The target is a bacterial DksA C4-type domain-containing protein.

Target sequence: MMIELWFPPKTRPSFVLVDEDGNDEVGAELTDAEVYCDLCNADIPLRPVPVVSGYALCLECLPKIEPKWERQVTPLLKLIWQTQMASE

Starting nanobody, numbered sequentially: QVQLQESGGGLVQAGGSLRLSCAASGNIYSILVMGWYRQAPGKEREFVASILNEENTDYADSVKGRFTISRDNAKNTVYLQMNSLKPEDTAVYYCAVIASPSPYSPIAKYYWGQGTQVTVSS

Structure prediction before any mutation:
Amino acid sequence: MMIELWFPPKTRPSFVLVDEDGNDEVGAELTDAEVYCDLCNADIPLRPVPVVSGYALCLECLPKIEPKWERQVTPLLKLIWQTQMASE
Amino acid sequence: QVQLQESGGGLVQAGGSLRLSCAASGNIYSILVMGWYRQAPGKEREFVASILNEENTDYADSVKGRFTISRDNAKNTVYLQMNSLKPEDTAVYYCAVIASPSPYSPIAKYYWGQGTQVTVSS
Repeated sequence: MMIELWFPPKTRPSFVLVDEDGNDEVGAELTDAEVYCDLCNADIPLRPVPVVSGYALCLECLPKIEPKWERQVTPLLKLIWQTQMASE
Repeated sequence: QVQLQESGGGLVQAGGSLRLSCAASGNIYSILVMGWYRQAPGKEREFVASILNEENTDYADSVKGRFTISRDNAKNTVYLQMNSLKPEDTAVYYCAVIASPSPYSPIAKYYWGQGTQVTVSS
């Protein structure tokens, strides 16, 4: 089980990289992307975004897919998110 | 990869103190948050404490006032000072971090240590 914590770009990324096949590879997104939960389609405004097997999940849906992730990772992630809300 | 090495566990009598350390090494650009979890025999792993920086910490209710988390960013090390220990604190304590391997990577990753045994006798 591999869980990734994804930082989509907020506004404009610094670079757009094009591989030799012409496909874009972005180290950060070109635009500030809105991210929606792949299970319930709710907006996920906080960063980083939890991603399980390629699916972006909100805090309500994450335990439905990966209950151990909620117990093991969410406590650390909530601290990061709390500082984002406090510093607004 | 990132490797986490816990130390400082052992046997202590109730009311005593221990200090746990966890050093992170490997391909690390930045450590976003560090924390401690514990797992007693026959129970699920539970959250103990986390630290973003000196002003942003969190604790499980069962350890508030007794345990203090701190970190040394120069050493990529997190500490857990455990005071007023109780037999109920007996568990394997695990270090955990969320870390970024590169300033150019949009992905941070979650890592666990192998654990250190803490045994509190009555």

All structures and binding outcomes here are computed predictions, and none comes from an assay.

Q: What does p.Val33Lys + p.Asp58Gly + p.Tyr110Ile do to the starting nanobody?

A: It is predicted to bind far worse, with no reliable pose. CDR1 Val33 originally rests against target Leu76 and Ile80, a greasy patch that probably disfavors lysine. CDR3 Tyr110 lies on target Gln72, Val73 and Leu76, making a hydrogen bond to the Gln72 backbone that isoleucine's side chain cannot.

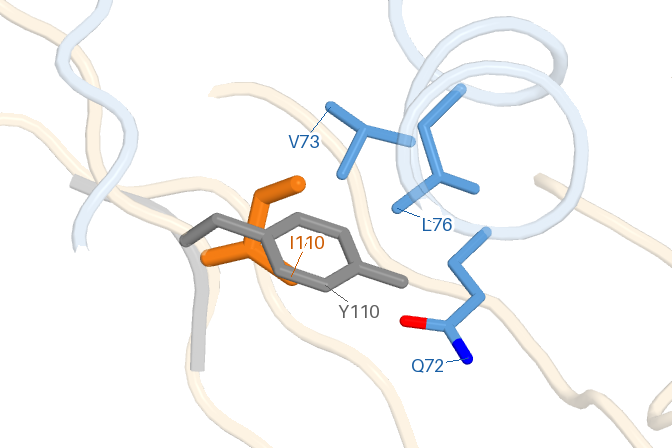
p.Tyr110Ile overlaid on the earlier pose, with the old side chain gray, the new one orange, and target Gln72, Val73 and Leu76 blue. Only one of the repeated predictions is pictured each time, with dashes for its possible hydrogen bonds; the text goes by what most predictions agree on, which may be fewer bonds.

Q: How does p.Ile51Leu + p.Pro106Ser + p.Tyr110Arg fare?

A: This is a far poorer predicted binder, and its placement is uncertain. CDR2 Ile51 only grazes target Leu79, but CDR3 Pro106 forms a backbone hydrogen bond with target Phe7. Serine may loosen that loop, while arginine brings charge toward target Val73 and Leu76.

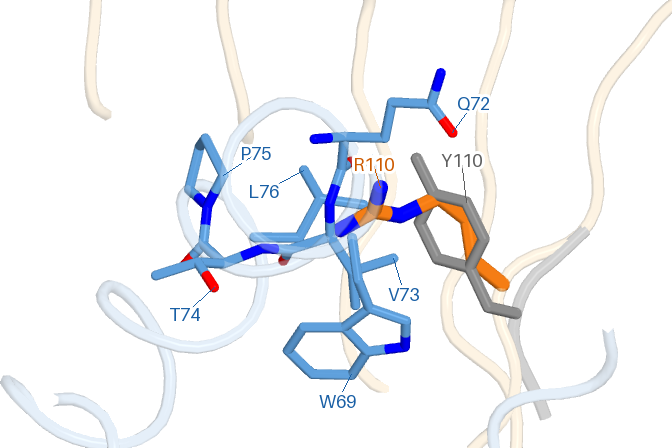
p.Tyr110Arg overlaid on the earlier pose, near target Gln72, Val73 and Leu76.

Q: What follows from p.Leu32Met + p.Ile98Tyr + p.Tyr104Ser + p.Ile107Arg?

A: The set is predicted to destabilize the complex greatly, leaving no dependable pose. Nanobody Leu32 normally meets target Phe7, Ile107 covers target Glu4 and Trp6, and Ile98 bridges target Leu5 and Leu76. Tyrosine may be too bulky for that junction of strand and helix.

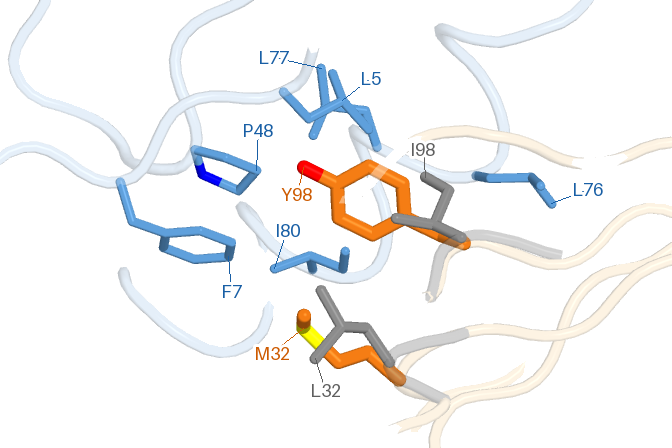
p.Ile98Tyr and p.Leu32Met overlaid on the earlier pose, near target Leu5, Phe7, Leu76 and Ile80.

Q: What about p.Ile51Met + p.Leu52Pro + p.Ala108Glu + p.Tyr110Phe?

A: These swaps are predicted to be strongly deleterious, and no clear pose emerges. Proline could distort CDR2 where Leu52 meets target Leu79 and Thr83. Nanobody Ala108 pairs its backbone with target Leu5, where glutamate may fit badly, and Phe110 lacks tyrosine's hydrogen-bonding hydroxyl.

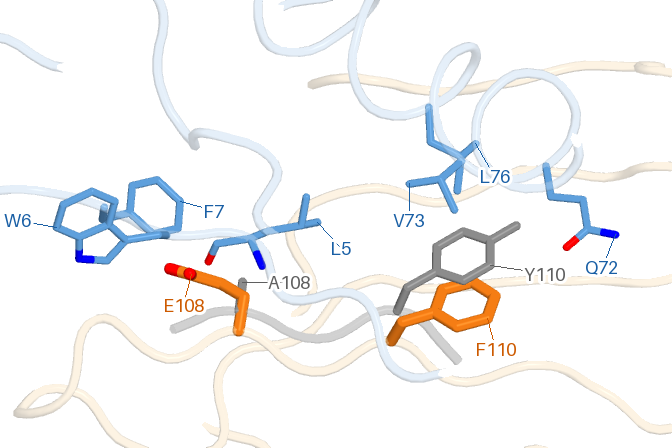
p.Tyr110Phe and p.Ala108Glu overlaid on the earlier pose, near target Leu5, Gln72 and Leu76.

Q: Where does p.Ser50Met + p.Asn56Val + p.Tyr110Val lead?

A: Predicted binding is far worse, without a trustworthy pose. In CDR2, Ser50 skims target Pro75, Leu76 and Leu79, and Asn56 touches target Thr83. Methionine might crowd the helix, while valine may be too short to replace Tyr110.

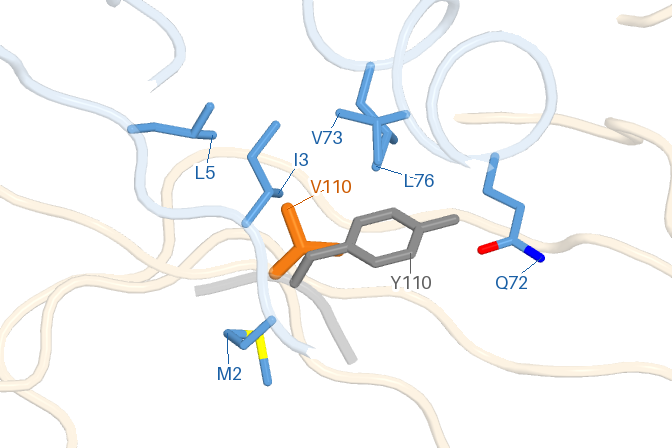
p.Tyr110Val with target Gln72, Val73 and Leu76.

Q: What is the effect of p.Gly35Ser + p.Tyr104His + p.Tyr110Lys?

A: The variant is a much poorer predicted binder and cannot be placed reliably. Nanobody Gly35 sits close to target Leu76, while Tyr104 has no lasting contact. Serine and lysine both add polarity near that leucine, a plausible cost.

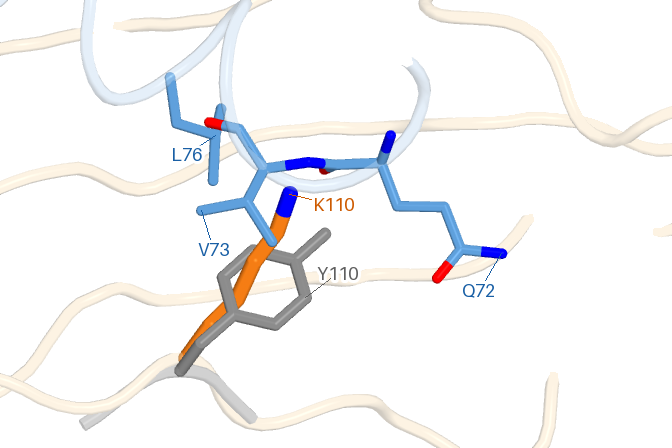
p.Tyr110Lys overlaid on the earlier pose, beside target Gln72, Val73 and Leu76.

Q: What happens with p.Asn56Phe + p.Lys109Tyr + p.Tyr110Met?

A: It is predicted to bind far better and becomes the working design. Phe56 keeps target Thr83 and reaches Ala86. Where Lys109 had no stable partner, Tyr109 lies against target Met2 and Glu4 and hydrogen-bonds to the latter. Met110 gives up the hydrogen bond to target Gln72 but still covers Gln72, Val73 and Leu76.

Elsewhere, nanobody Leu32 and Ile98 gain target Ile80 and Pro106 gains target Trp6, while Tyr37 loses target Pro75. Broader coverage probably explains the gain, though no single swap can be credited.

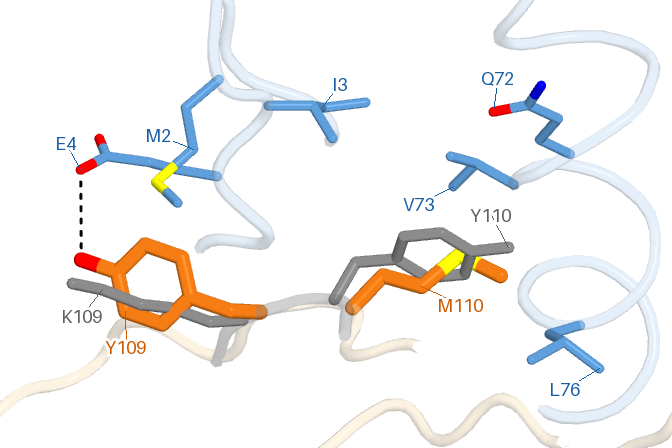
p.Tyr110Met and p.Lys109Tyr with target Met2, Glu4, Gln72, Val73 and Leu76.

Q: How does p.Phe56Tyr + p.Ala96Ser + p.Pro106Met compare with the working design?

A: It is a poorer predicted binder. Tyr56 trades target Ala86 for Leu79. Met106 retains the backbone bond to target Phe7 but exchanges Trp6 for Pro9, and Ser96, like alanine, only brushes target Leu76. Losing proline's rigidity may contribute.

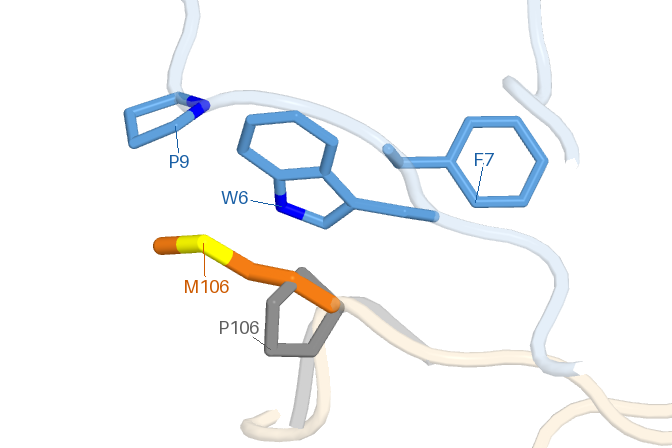
p.Pro106Met with target Trp6, Phe7 and Pro9.

Q: What comes of p.Phe56Asn + p.Tyr104Asp + p.Tyr109Lys + p.Met110Leu?

A: The combination is predicted to destabilize the complex. Restoring Asn56 and Lys109 forfeits target Ala86, Met2 and Glu4 at those positions, and Leu110 only skims the helix that methionine covers. Asp104 finds no partner. Packing on target Arg71, Ile80 and Phe7 also thins, so a sparser interface is the likely cause.

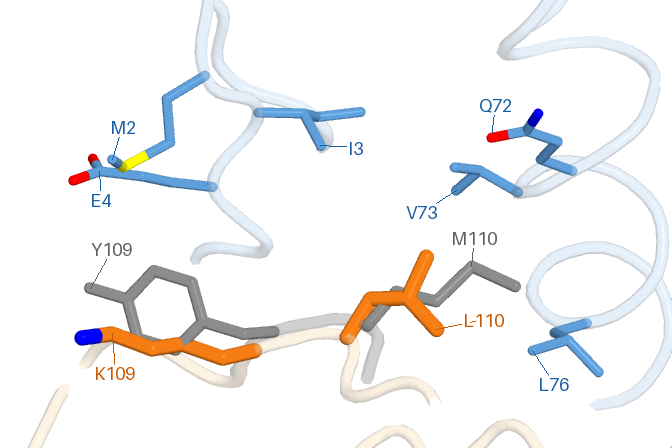
p.Met110Leu and p.Tyr109Lys with target Met2, Glu4, Gln72, Val73 and Leu76.

Q: What does p.Ser30Arg + p.Asp58Glu + p.Pro101Ile change?

A: It is predicted to be neutral, so the working design stands. Nanobody positions 30 and 101 have no steady contact before or after, and position 58 loses only a glancing touch on target Leu79. Phe56 picks up target Gln82 without evident benefit.

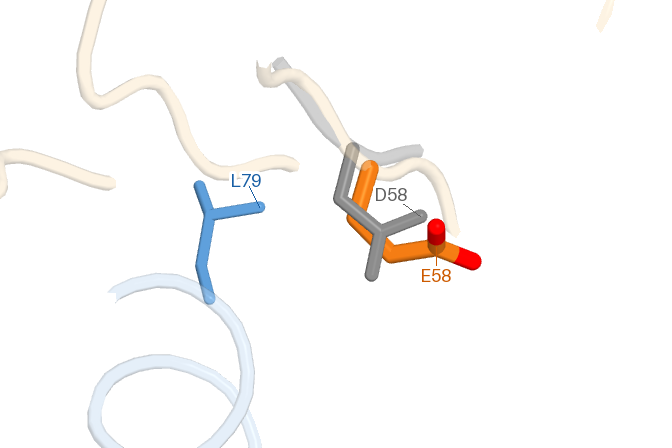
p.Asp58Glu near target Leu79.

Q: How does p.Pro106Tyr + p.Tyr109Pro + p.Met110Phe turn out?

A: It is predicted to bind far worse and yields no convincing pose. Proline cannot reproduce Tyr109's reach to target Met2 and Glu4. It may also bend CDR3 next to the backbone pairing between Ala108 and target Leu5.

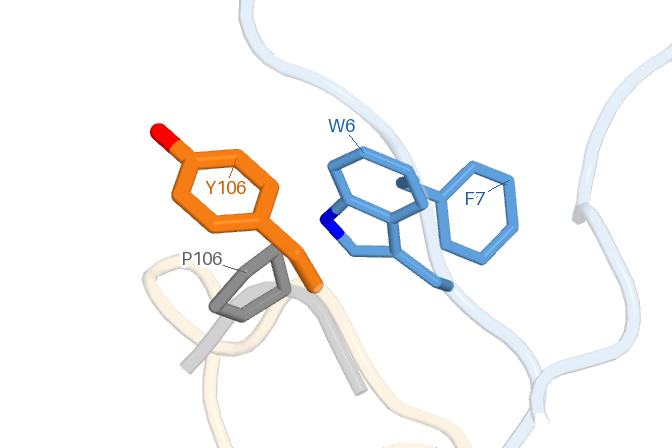
p.Pro106Tyr overlaid on the earlier pose, beside target Trp6 and Phe7.

Q: And p.Gly35Tyr + p.Pro106Val + p.Tyr109His?

A: The prediction is strongly deleterious, with the pose unresolved. Tyrosine may not fit where Gly35 approaches target Leu76. Valine removes the proline ring lying on target Trp6 and Phe7, and histidine may fall short of Tyr109's hydrogen bond to target Glu4.

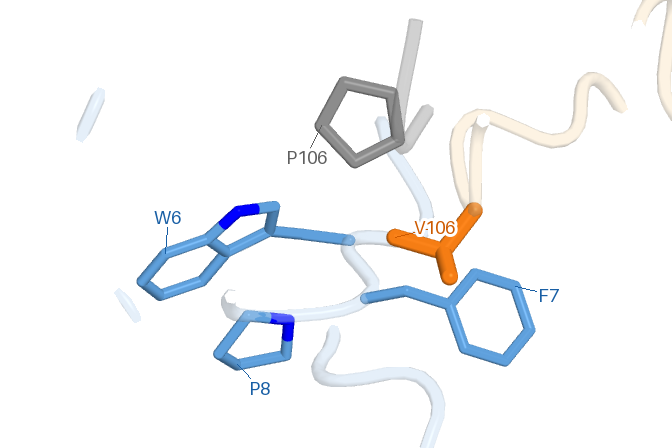
p.Pro106Val overlaid on the earlier pose, beside target Trp6, Phe7 and Pro8.

Q: What results from p.Asp58Gly + p.Pro106Tyr + p.Met110Phe?

A: This is a far poorer predicted binder. Tyr106 keeps the backbone bond to target Phe7 but shifts from Trp6 to Pro9, and framework Glu44 loses target Arg71. Gly58 and Phe110 have the same partners as their predecessors, so contacts hardly explain a drop this large.

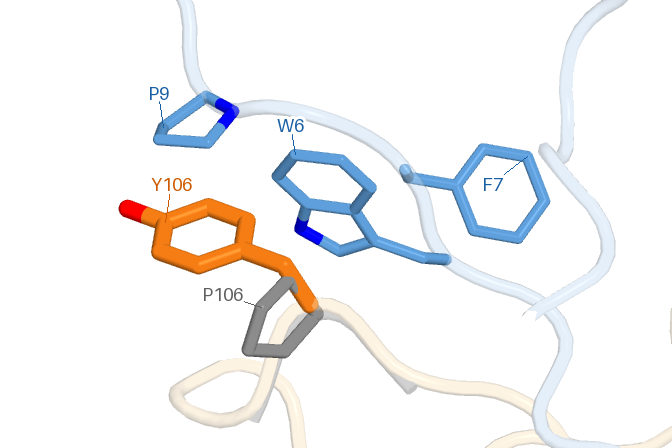
p.Pro106Tyr with target Trp6, Phe7 and Pro9.

Q: What does p.Ile107Leu + p.Ala108Leu + p.Tyr109Pro + p.Met110Phe bring?

A: It is predicted to destabilize the complex severely, with no settled pose. These consecutive CDR3 residues normally run along target Met2, Glu4, Leu5 and Trp6 and onto the helix. Bulk at 108 and proline at 109 could both upset the strand pairing.

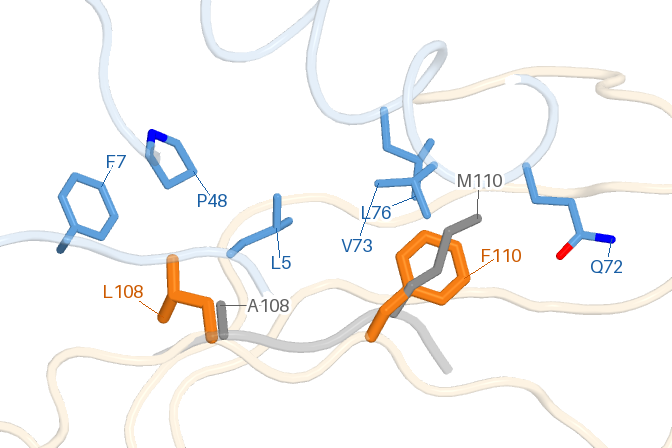
p.Ala108Leu and p.Met110Phe with target Leu5, Phe7, Gln72, Val73 and Leu76.

Q: How about p.Ser30Arg + p.Leu32Tyr + p.Phe56Tyr + p.Met110Leu?

A: Predicted binding is about unchanged, and the working design is kept. Tyr32 holds target Phe7 but loses Ile80, Tyr56 trades target Ala86 for Leu79, and Arg30 stays unengaged. Leu110 touches the helix only lightly, and Tyr109 loses its hydrogen bond to target Glu4. The contacts do not show why this costs so little, but Tyr56 and Leu110 can evidently be tolerated.

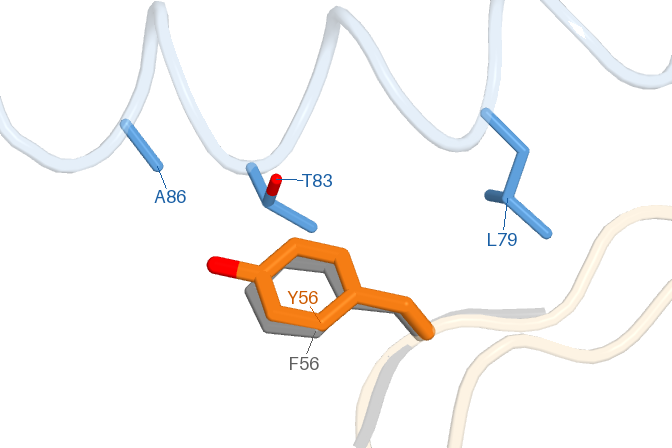
p.Phe56Tyr with target Leu79, Thr83 and Ala86.

Q: What is the outcome of p.Asp58Glu + p.Ser100Met + p.Tyr104Gly + p.Ile107Phe?

A: It is a better predicted binder and becomes the working design. Met100 reaches target Phe7, which serine does not, although Pro106 stops packing there. Phe107 takes over isoleucine's place on target Glu4 and Trp6. Glu58 and Gly104 have no steady partners, and Phe56 gains target Gln82, as it did in the neutral trial containing Glu58. Added nonpolar surface against the target's aromatic rings is therefore a plausible, though unisolated, cause.

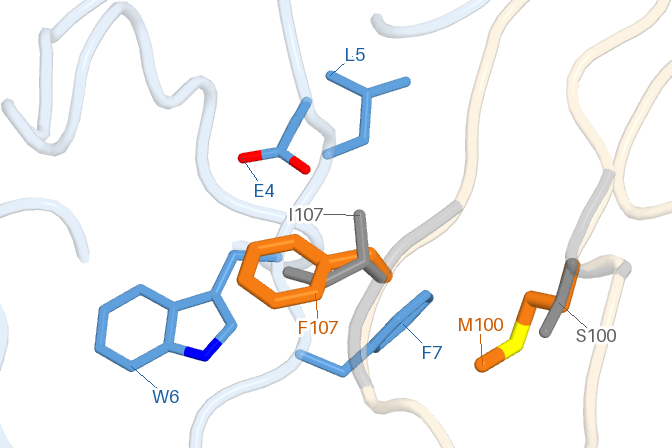
p.Ile107Phe and p.Ser100Met with target Glu4, Leu5, Trp6 and Phe7.

The best design overall carries p.Asn56Phe + p.Asp58Glu + p.Ser100Met + p.Tyr104Gly + p.Ile107Phe + p.Lys109Tyr + p.Tyr110Met. It is predicted to bind far better than the starting nanobody, with moderate confidence in the modelled interface.

Final sequence: QVQLQESGGGLVQAGGSLRLSCAASGNIYSILVMGWYRQAPGKEREFVASILNEEFTEYADSVKGRFTISRDNAKNTVYLQMNSLKPEDTAVYYCAVIAMPSPGSPFAYMYWGQGTQVTVSS

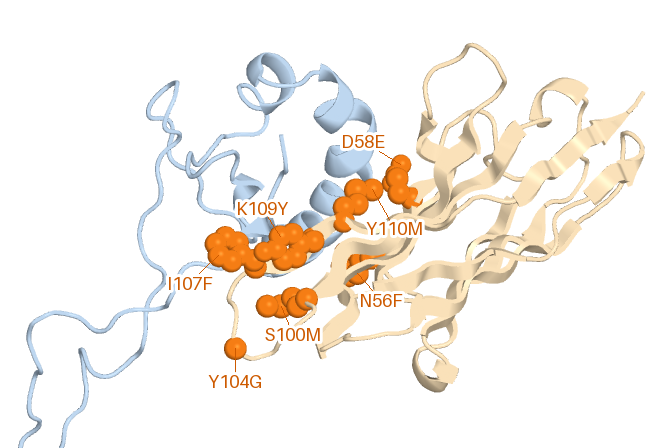
The whole final complex, with the target pale blue, the nanobody pale orange, and side chains that differ from the start as orange spheres.

The predictions favor a binder that holds both the target's N-terminal strand and its helical stretch from Arg71 to Ala86. Along the strand, they favor Pro106 and a small Ala108, whose backbones pair with target Phe7 and Leu5. Around these sit nonpolar or aromatic side chains: Met100 on target Phe7, Phe107 on Glu4 and Trp6, and Tyr109 on Met2 and Glu4.

On the helix, they favor nonpolar cover for target Leu76, Leu79 and Ile80 from nanobody Leu32, Val33, Leu52 and Ile98, with an aromatic ring at 56 and flexible methionine at 110. Framework Tyr37, Glu44, Phe47 and Trp112 cover target Arg71, Gln72 and Pro75.

The predictions disfavor charge at nanobody positions 33, 107, 108 and 110, any side chain at 35, proline at 52 or 109, phenylalanine at 110, and replacing Pro106. Each was tried only alongside other swaps, so these cautions remain inferences.